User: The target is bacterial small ribosomal subunit protein bS16, and the binder is an antibody Fv. What is the site like?

Target sequence: MSVKIRLKRMGAKKRPYYRIVVMNSTSPRDGRAIEELGYYHLIEKQNQLKIKEDRMKDWISKGAILSDTVKMLLKKNNLNAKSQEV

Starting Fv: VH: EVQLVESGGGLVQPGGSLRLSCAASGFTFSGAQMNWVRQAPGKGLEWVGEITSKLPSRTTHYAESVKGRFTISRDDSKNSLYLQMNSLKTEDTAVYYCARGDTDDNDDDDDEDEAPPWGQGTTVTVSS VL: DIVMTQTPLSLSVTPGQPASISCKSSQSVTILLGLTFLNWVLQKPGQSPQRLIYEGSNRYSGVPDRFSGSGSGTDFTLKISRVEAEDVGVYYCMQDLANTTFGQGTKLEIK

Predicted complex (target, then binder):
Amino acid sequence: MSVKIRLKRMGAKKRPYYRIVVMNSTSPRDGRAIEELGYYHLIEKQNQLKIKEDRMKDWISKGAILSDTVKMLLKKNNLNAKSQEV
Amino acid sequence: EVQLVESGGGLVQPGGSLRLSCAASGFTFSGAQMNWVRQAPGKGLEWVGEITSKLPSRTTHYAESVKGRFTISRDDSKNSLYLQMNSLKTEDTAVYYCARGDTDDNDDDDDEDEAPPWGQGTTVTVSS
Amino acid sequence: DIVMTQTPLSLSVTPGQPASISCKSSQSVTILLGLTFLNWVLQKPGQSPQRLIYEGSNRYSGVPDRFSGSGSGTDFTLKISRVEAEDVGVYYCMQDLANTTFGQGTKLEIK
Repeated sequence: MSVKIRLKRMGAKKRPYYRIVVMNSTSPRDGRAIEELGYYHLIEKQNQLKIKEDRMKDWISKGAILSDTVKMLLKKNNLNAKSQEV
Repeated sequence: EVQLVESGGGLVQPGGSLRLSCAASGFTFSGAQMNWVRQAPGKGLEWVGEITSKLPSRTTHYAESVKGRFTISRDDSKNSLYLQMNSLKTEDTAVYYCARGDTDDNDDDDDEDEAPPWGQGTTVTVSS
Repeated sequence: DIVMTQTPLSLSVTPGQPASISCKSSQSVTILLGLTFLNWVLQKPGQSPQRLIYEGSNRYSGVPDRFSGSGSGTDFTLKISRVEAEDVGVYYCMQDLANTTFGQGTKLEIK
């Protein structure tokens, strides 16, 4: 199994936008994504992060590996969700 | 070879200041989250604080015991991590370690199973 | 802060026998998709700490397979199937879901 779930940088230098994508782990960083699983908008005040959880679960069940940055975004998203529940 | 080397420890009086350095090599420093961890004589490990990489954004976080007195910074051009310690107390006496944490996923390198390193530590003694 | 509680705090083991260390967190360190922010660290006498286990159960490269981690949520266990003399030291669990915190440490000795 050689697929990874990671960030792919898009957008302008001063307004970065990231896609959360499934890629072959041997693909170049800017190579083609197999599937888009969400996005992360660094600058936005609202809706910074969107994740297709069911699709991500499916890929993980097939052996896809999360990058450290994706794990960190999931960690941050979890903390934000708990803060809003209060 | 991945290495972290701490320096700047020494003897200082209560209320004094000291600046620790951690020199990194063998990995992409700018993409790494970095930590300071300390160990008082005969005691367990205590996290001091962290500084994240530039992605998603560079932030610092501190243990409550040092907040307001300690400041973590980094210089990515020098592959160096710093700990500025002010208003030192005798309970700050410890060996201080730097430790690498999570890395930026812009690098598709496959050594993610290698343990993130710890330095060998530098000793700070706060005593009259 | 998330409080990490280890039991036992001290363990004396005959070489070749198993050892087990429990770690409990004051709140879950497992989030969605089963992602777990629980790690095990060993500090051998006179040495810097070294990492053993990440994400609850994954061994780092070079860690012998006699070490195994298990658990999720708030309850975690580190097991050593057959203790060797080189395993002497202090074992810490730690979480990095929030600001990092360590357990108190478990000192493993050979009797």

Expert: It spans helices, strands and loops, mixing hydrophobic and charged side chains. Every structure and outcome here is computed, and none is measured. Numbering is sequential along each chain; binder residues are marked VH or VL, and the rest are the target's.

User: The starting Fv is the first running best. Does the variant with VL p.Leu33Tyr and VL p.Leu35Gln retain less affinity?

Expert: Yes, it is predicted to retain less. VL Leu33 rests against target Met56, Lys57 and Ile60, and VL Leu35 against Lys71 and Leu74. Added polarity may suit this helical surface poorly, but the variant cannot be placed reliably, and neither mutation can be blamed alone.

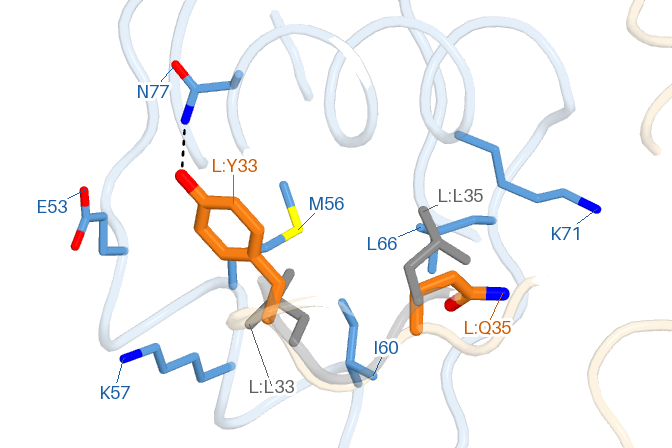
VL p.Leu33Tyr and VL p.Leu35Gln near target Met56, Ile60 and Lys71, with old side chains gray, new ones orange and target residues blue. Each close-up shows one of several predicted models, with close polar atoms joined by dashes; the text follows the consensus of the predictions, so the two can differ.

User: Sort VH p.Thr103Asn with VL p.Ile31Tyr into one of three bins: stronger binder, weaker binder, or no change.

Expert: Weaker binder, by a large predicted margin. VH Thr103 hydrogen-bonds to target Asp68 through backbone and side chain, while VL Ile31 lies against Leu74 and Asn78. Either fit could be disturbed, but there is no dependable structure to show how.

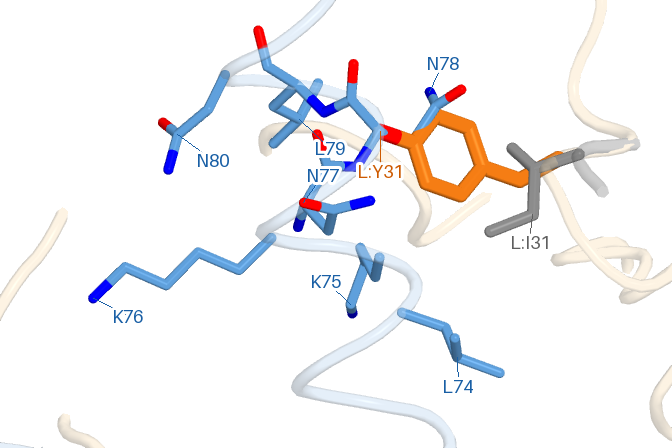
VL p.Ile31Tyr, overlaid on the earlier pose, near target Leu74 and Asn78.

User: Is the interaction likely to be reinforced by VH p.Pro56Phe?

Expert: Yes, it is predicted to be greatly reinforced, making this the running best. In CDR-H2, proline touches target Tyr40, whereas phenylalanine reaches Thr69, Met72, Leu73 and Lys76. Covering that partly hydrophobic helix face plausibly outweighs losses elsewhere, including the salt bridge from VH Glu112 to target Lys4. VH Leu55 also gains packing and a backbone hydrogen bond with target Tyr40.

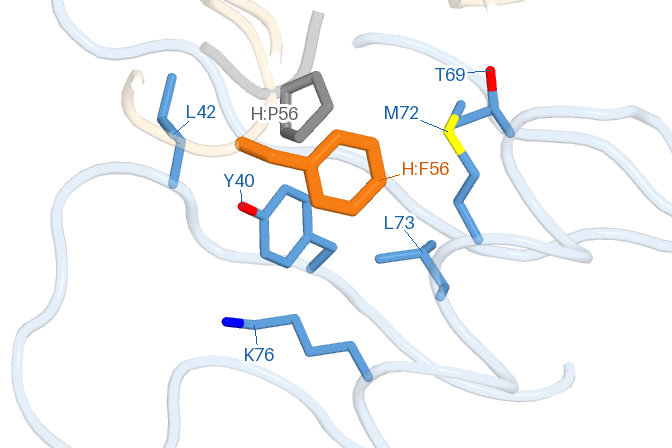
VH p.Pro56Phe among target Tyr40, Met72, Leu73 and Lys76.

User: Does the variant with VH p.Leu55Glu and VL p.Leu97Gln retain less affinity than the running best?

Expert: Yes, far less, as modelled. VH Leu55 sits against target Tyr18 and Tyr40, while VL Leu97 only grazes Lys75, Asn78 and Leu79. Both swaps remove hydrophobic surface, but the variant's pose is too uncertain to explain the drop.

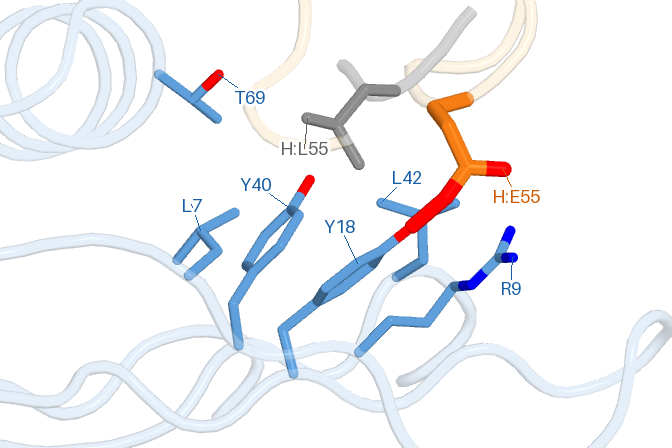
VH p.Leu55Glu from the paired trial, near target Tyr18 and Tyr40.

User: Which bin takes VH p.Leu55Glu alone: stronger, weaker, or no change?

Expert: Weaker, in the prediction. Glutamate hydrogen-bonds to target Tyr18 but gives up leucine's packing on both tyrosines and its backbone bond to Tyr40, and the binder shifts. This aromatic patch seems to prefer a nonpolar partner. The pair fares worse still, suggesting that VL p.Leu97Gln adds a cost there.

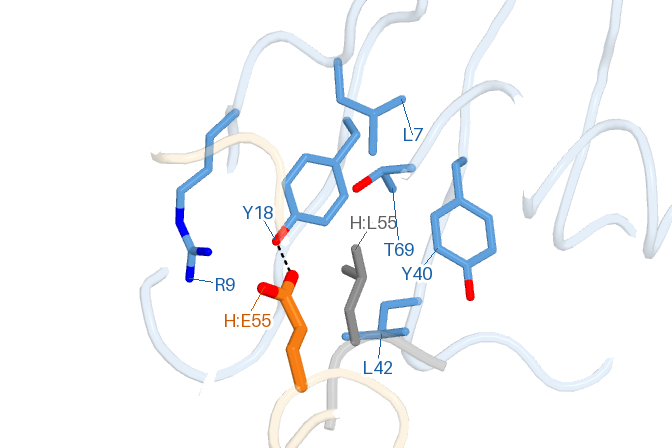
VH p.Leu55Glu alone, near target Leu7, Tyr18 and Tyr40.

User: Is VH p.Ser57Ile likely to reinforce the interaction?

Expert: No, it is expected to stay about as is, so serine remains. Serine skims target Leu42, and isoleucine only skims Tyr40 and Leu42, probably burying too little surface to matter.

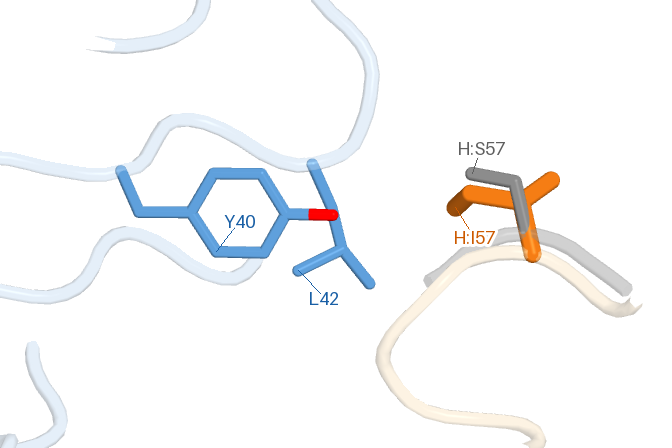
VH p.Ser57Ile beside target Tyr40 and Leu42.

User: Does the VL p.Leu33Phe variant retain less affinity?

Expert: No, it is predicted to hold more and becomes the running best. In this CDR-L1 position, leucine now contacts target Lys57 and Ile60; phenylalanine keeps both and adds Glu53, Met56 and Leu74. Neighbouring VL Leu32 also meets target Glu53. The larger nonpolar ring may fit more snugly across these helices.

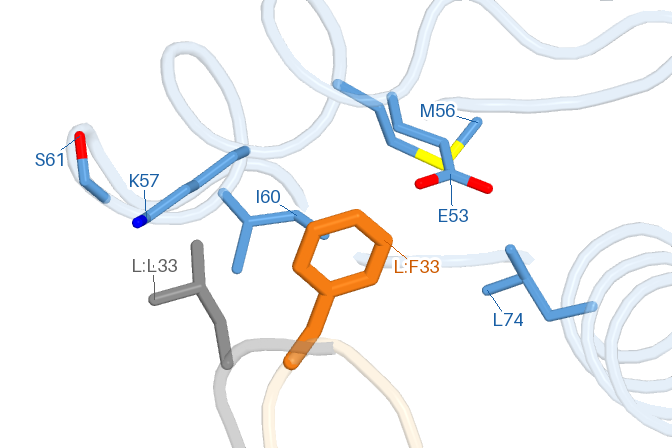
VL p.Leu33Phe among target Glu53, Met56, Lys57, Ile60 and Leu74.

User: Sort VH p.Asp111Asn with VL p.Leu35Asp: stronger, weaker, or no change.

Expert: A much weaker predicted binder. VH position 111 has no lasting target contact either way. VL Asp35 keeps target Lys71 but loses Leu74, the pose moves, and CDR-H2 loses contacts with Tyr40 and Lys76. A short, charged group probably substitutes poorly for leucine, even beside a lysine, though this trial does not separate the mutations.

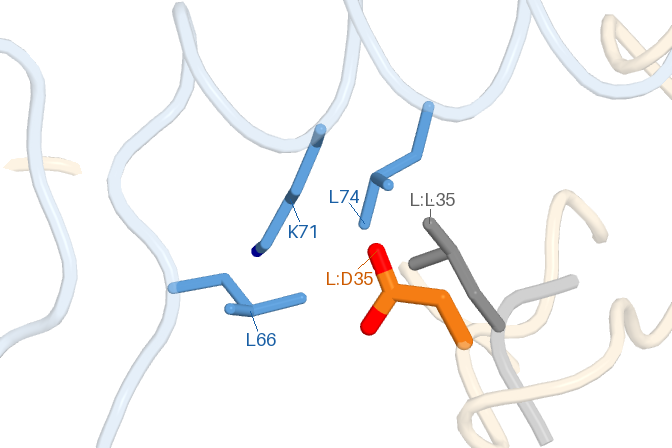
VL p.Leu35Asp near target Leu66, Lys71 and Leu74.

User: Is the interaction likely to be reinforced by VH p.Asp105Gln?

Expert: No, modelled binding is essentially unchanged, and the mutation is not kept. In the running best, this CDR-H3 aspartate only brushes target Ser67, Asp68 and Thr69; glutamine makes no stable contact. New hydrogen bonds, from VH Asn106 to target Asp68 and VH Asp107 to target Ser67, suggest the loop adjusts without net benefit.

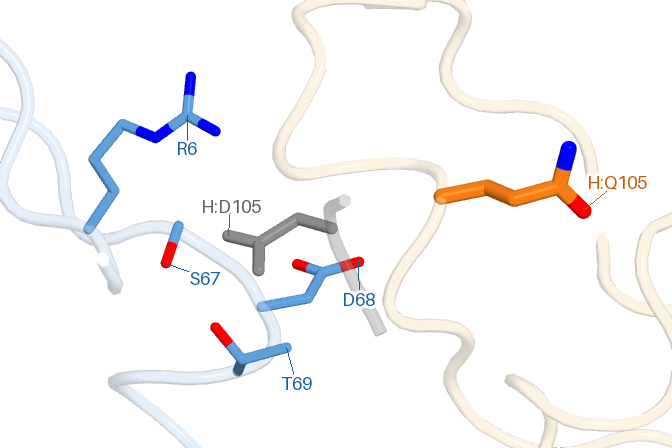
VH p.Asp105Gln near target Ser67, Asp68 and Thr69.

User: Does the variant with VL p.Phe37Tyr and VL p.Leu97Lys retain less affinity?

Expert: Yes, its computed affinity is far lower. VL Tyr37 preserves the packing on target Lys75 and adds a hydrogen bond to the Lys71 backbone. However, VL Lys97 replaces a lightly touching leucine with positive charge near target Lys82, and VH Phe56 loses target Lys76. Repulsion may contribute, but neither mutation is tried alone.

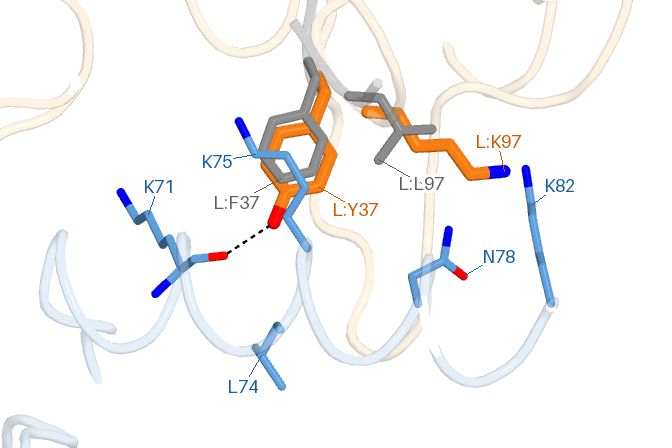
VL p.Phe37Tyr and VL p.Leu97Lys near target Lys71, Lys75 and Lys82.

User: Where does VH p.Phe56Arg belong: stronger, weaker, or no change?

Expert: Far weaker, by prediction. Arginine keeps target Met72 but loses Thr69, Leu73 and Lys76, while adjacent VH Leu55 lets go of target Tyr18 and Tyr40. A flexible, charged side chain apparently cannot replace the ring on this surface.

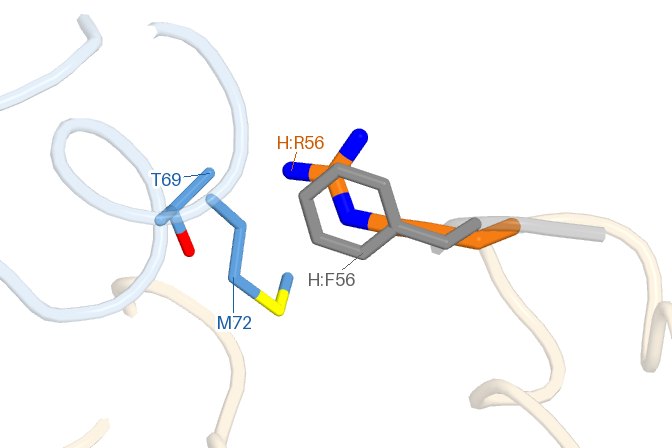
VH p.Phe56Arg near target Thr69 and Met72, with the old binder overlaid on the new pose.

User: Is VH p.Asp104Gly likely to reinforce the interaction?

Expert: No, it is predicted to leave things much as they are, and the running best stands. Both residues make only glancing contact with target Thr69, so the carboxylate probably contributes little.

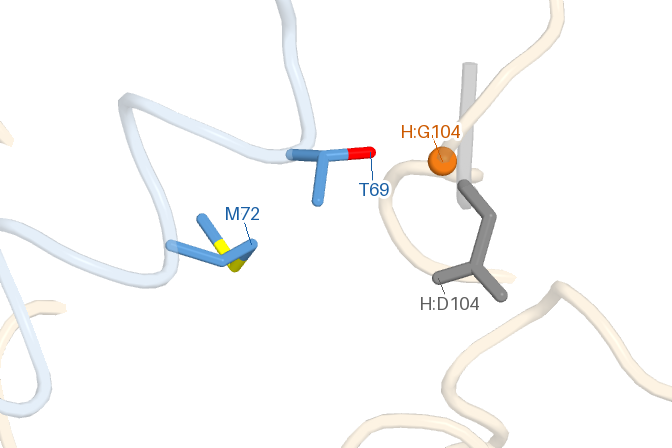
VH p.Asp104Gly near target Thr69 and Met72.

User: Does the variant with VH p.Thr103Tyr and VH p.Asp104Thr retain less affinity?

Expert: No, it holds more in the prediction, and both mutations join the running best. The old residues scarcely reach the target. Now VH Tyr103 lies against target Asp68, Lys71 and Met72, and the VH Thr104 backbone hydrogen-bonds to Asp68. The VH Asp107 backbone also bonds to target Lys4, although VH Asp102 loses target Met72. Broader packing and a better-seated loop could both help, so credit goes to the pair.

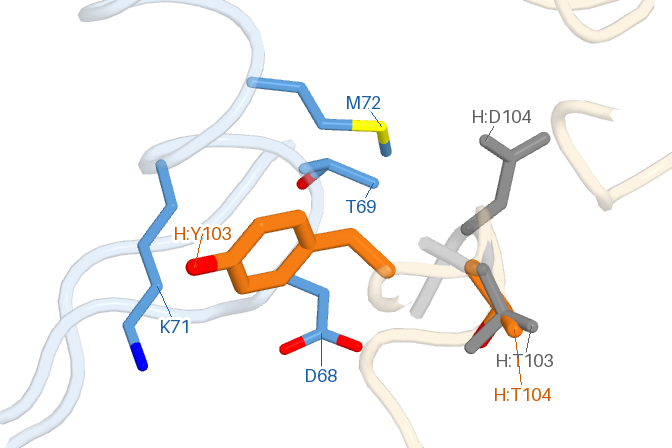
VH p.Thr103Tyr and VH p.Asp104Thr beside target Asp68, Lys71 and Met72.

User: Sort VH p.Ser57Thr with VL p.Phe33His: stronger, weaker, or no change.

Expert: No appreciable change is predicted, so neither is kept. VH Thr57 settles against target Leu42, which serine only grazes. VL His33 retains target Lys57 but loses Met56, Ile60 and Leu74. The effects may offset each other, or that packing may matter less than it appears; the contacts do not settle it.

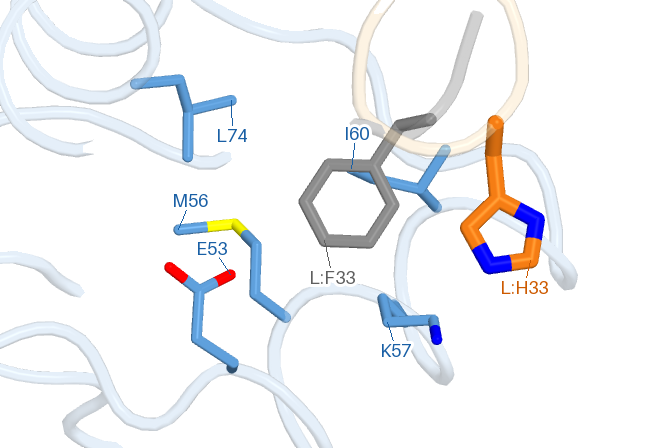
VL p.Phe33His near target Met56, Lys57, Ile60 and Leu74.

User: Is the interaction likely to be reinforced by VL p.Ala98Gln?

Expert: No, computed binding stays about level, and alanine remains. Glutamine reaches target Leu79 from CDR-L3, where alanine has no consistent contact, but one such touch by a flexible polar group may be worth little.

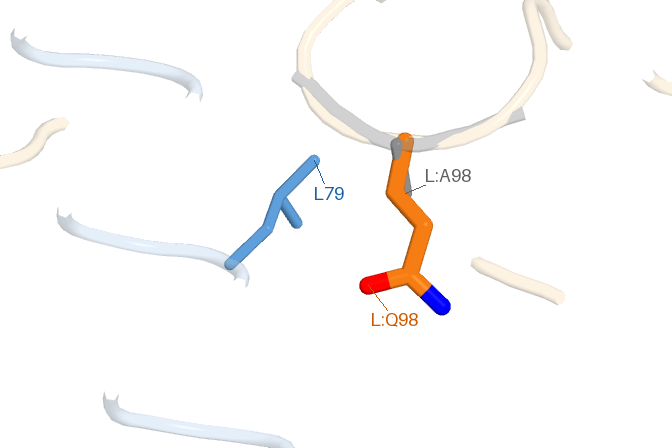
VL p.Ala98Gln beside target Leu79.

User: Does the VH p.Leu55Asp variant retain less affinity than the running best?

Expert: Yes, it is expected to retain less. Leucine now nestles among target Leu7, Tyr18, Tyr40 and Thr69, with a backbone hydrogen bond to Tyr40. Aspartate merely brushes target Leu42, and VH Phe56 loses target Tyr40 too. As with glutamate, the likely cost is exchanging hydrophobic packing for a charge that prefers water.

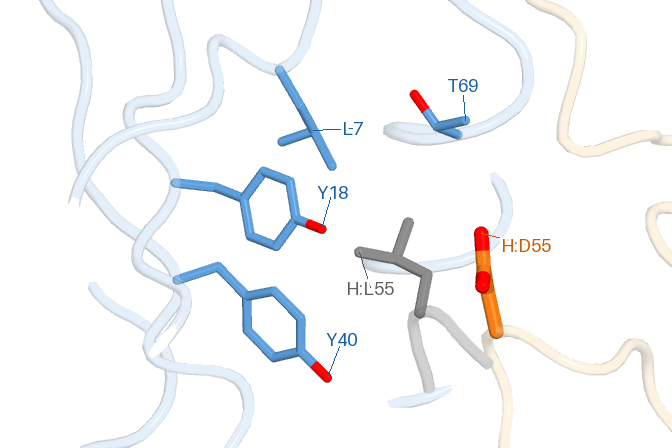
VH p.Leu55Asp near target Leu7, Tyr18, Tyr40 and Thr69.

User: Which design is best overall?

Expert: The one carrying VH p.Pro56Phe, VH p.Thr103Tyr, VH p.Asp104Thr and VL p.Leu33Phe. It is predicted to bind far better than the start, with a confidently modelled interface.

Its sequence: VH: EVQLVESGGGLVQPGGSLRLSCAASGFTFSGAQMNWVRQAPGKGLEWVGEITSKLFSRTTHYAESVKGRFTISRDDSKNSLYLQMNSLKTEDTAVYYCARGDYTDNDDDDDEDEAPPWGQGTTVTVSS VL: DIVMTQTPLSLSVTPGQPASISCKSSQSVTILFGLTFLNWVLQKPGQSPQRLIYEGSNRYSGVPDRFSGSGSGTDFTLKISRVEAEDVGVYYCMQDLANTTFGQGTKLEIK

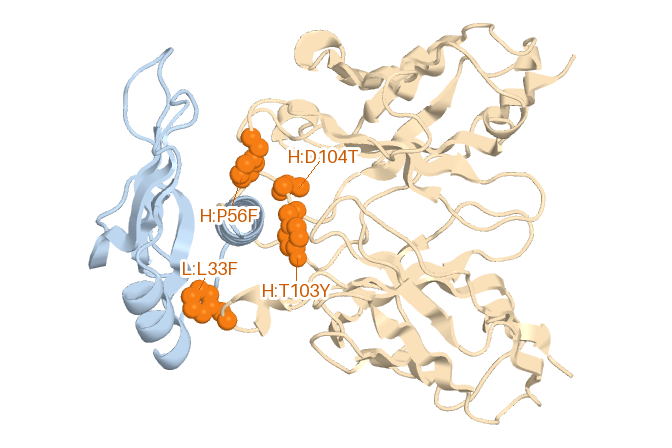
The whole final complex, with the target pale blue, the binder pale orange and side chains that differ from the start as orange spheres.

User: What does this target want from a binder?

Expert: The predictions favor hydrophobic packing supported by polar contacts. In VH, that means leucine at 55 against target Tyr18 and Tyr40, phenylalanine at 56 over Met72 and Leu73, and the tyrosine and threonine pair at 103 and 104 beside Asp68. In VL, they favor phenylalanine over leucine at 33, with VL Ile31, Leu35 and Phe37 retained along target Lys71, Leu74 and Lys75.

The preferred model also uses acidic residues where partners await them: VH Asp107 hydrogen-bonds to target Ser67 and Thr69, VH Asp108 pairs with target Arg6 and Arg29, and VL Glu55 with target Lys71.

The predictions disfavor acids at VH 55 and arginine at VH 56. Polar or charged replacements at VL 35 and 97 also look risky, though that evidence comes only from paired mutations. The single mutations tried at VH 57, 104 and 105 and VL 98, where contact is light or absent, make little predicted difference.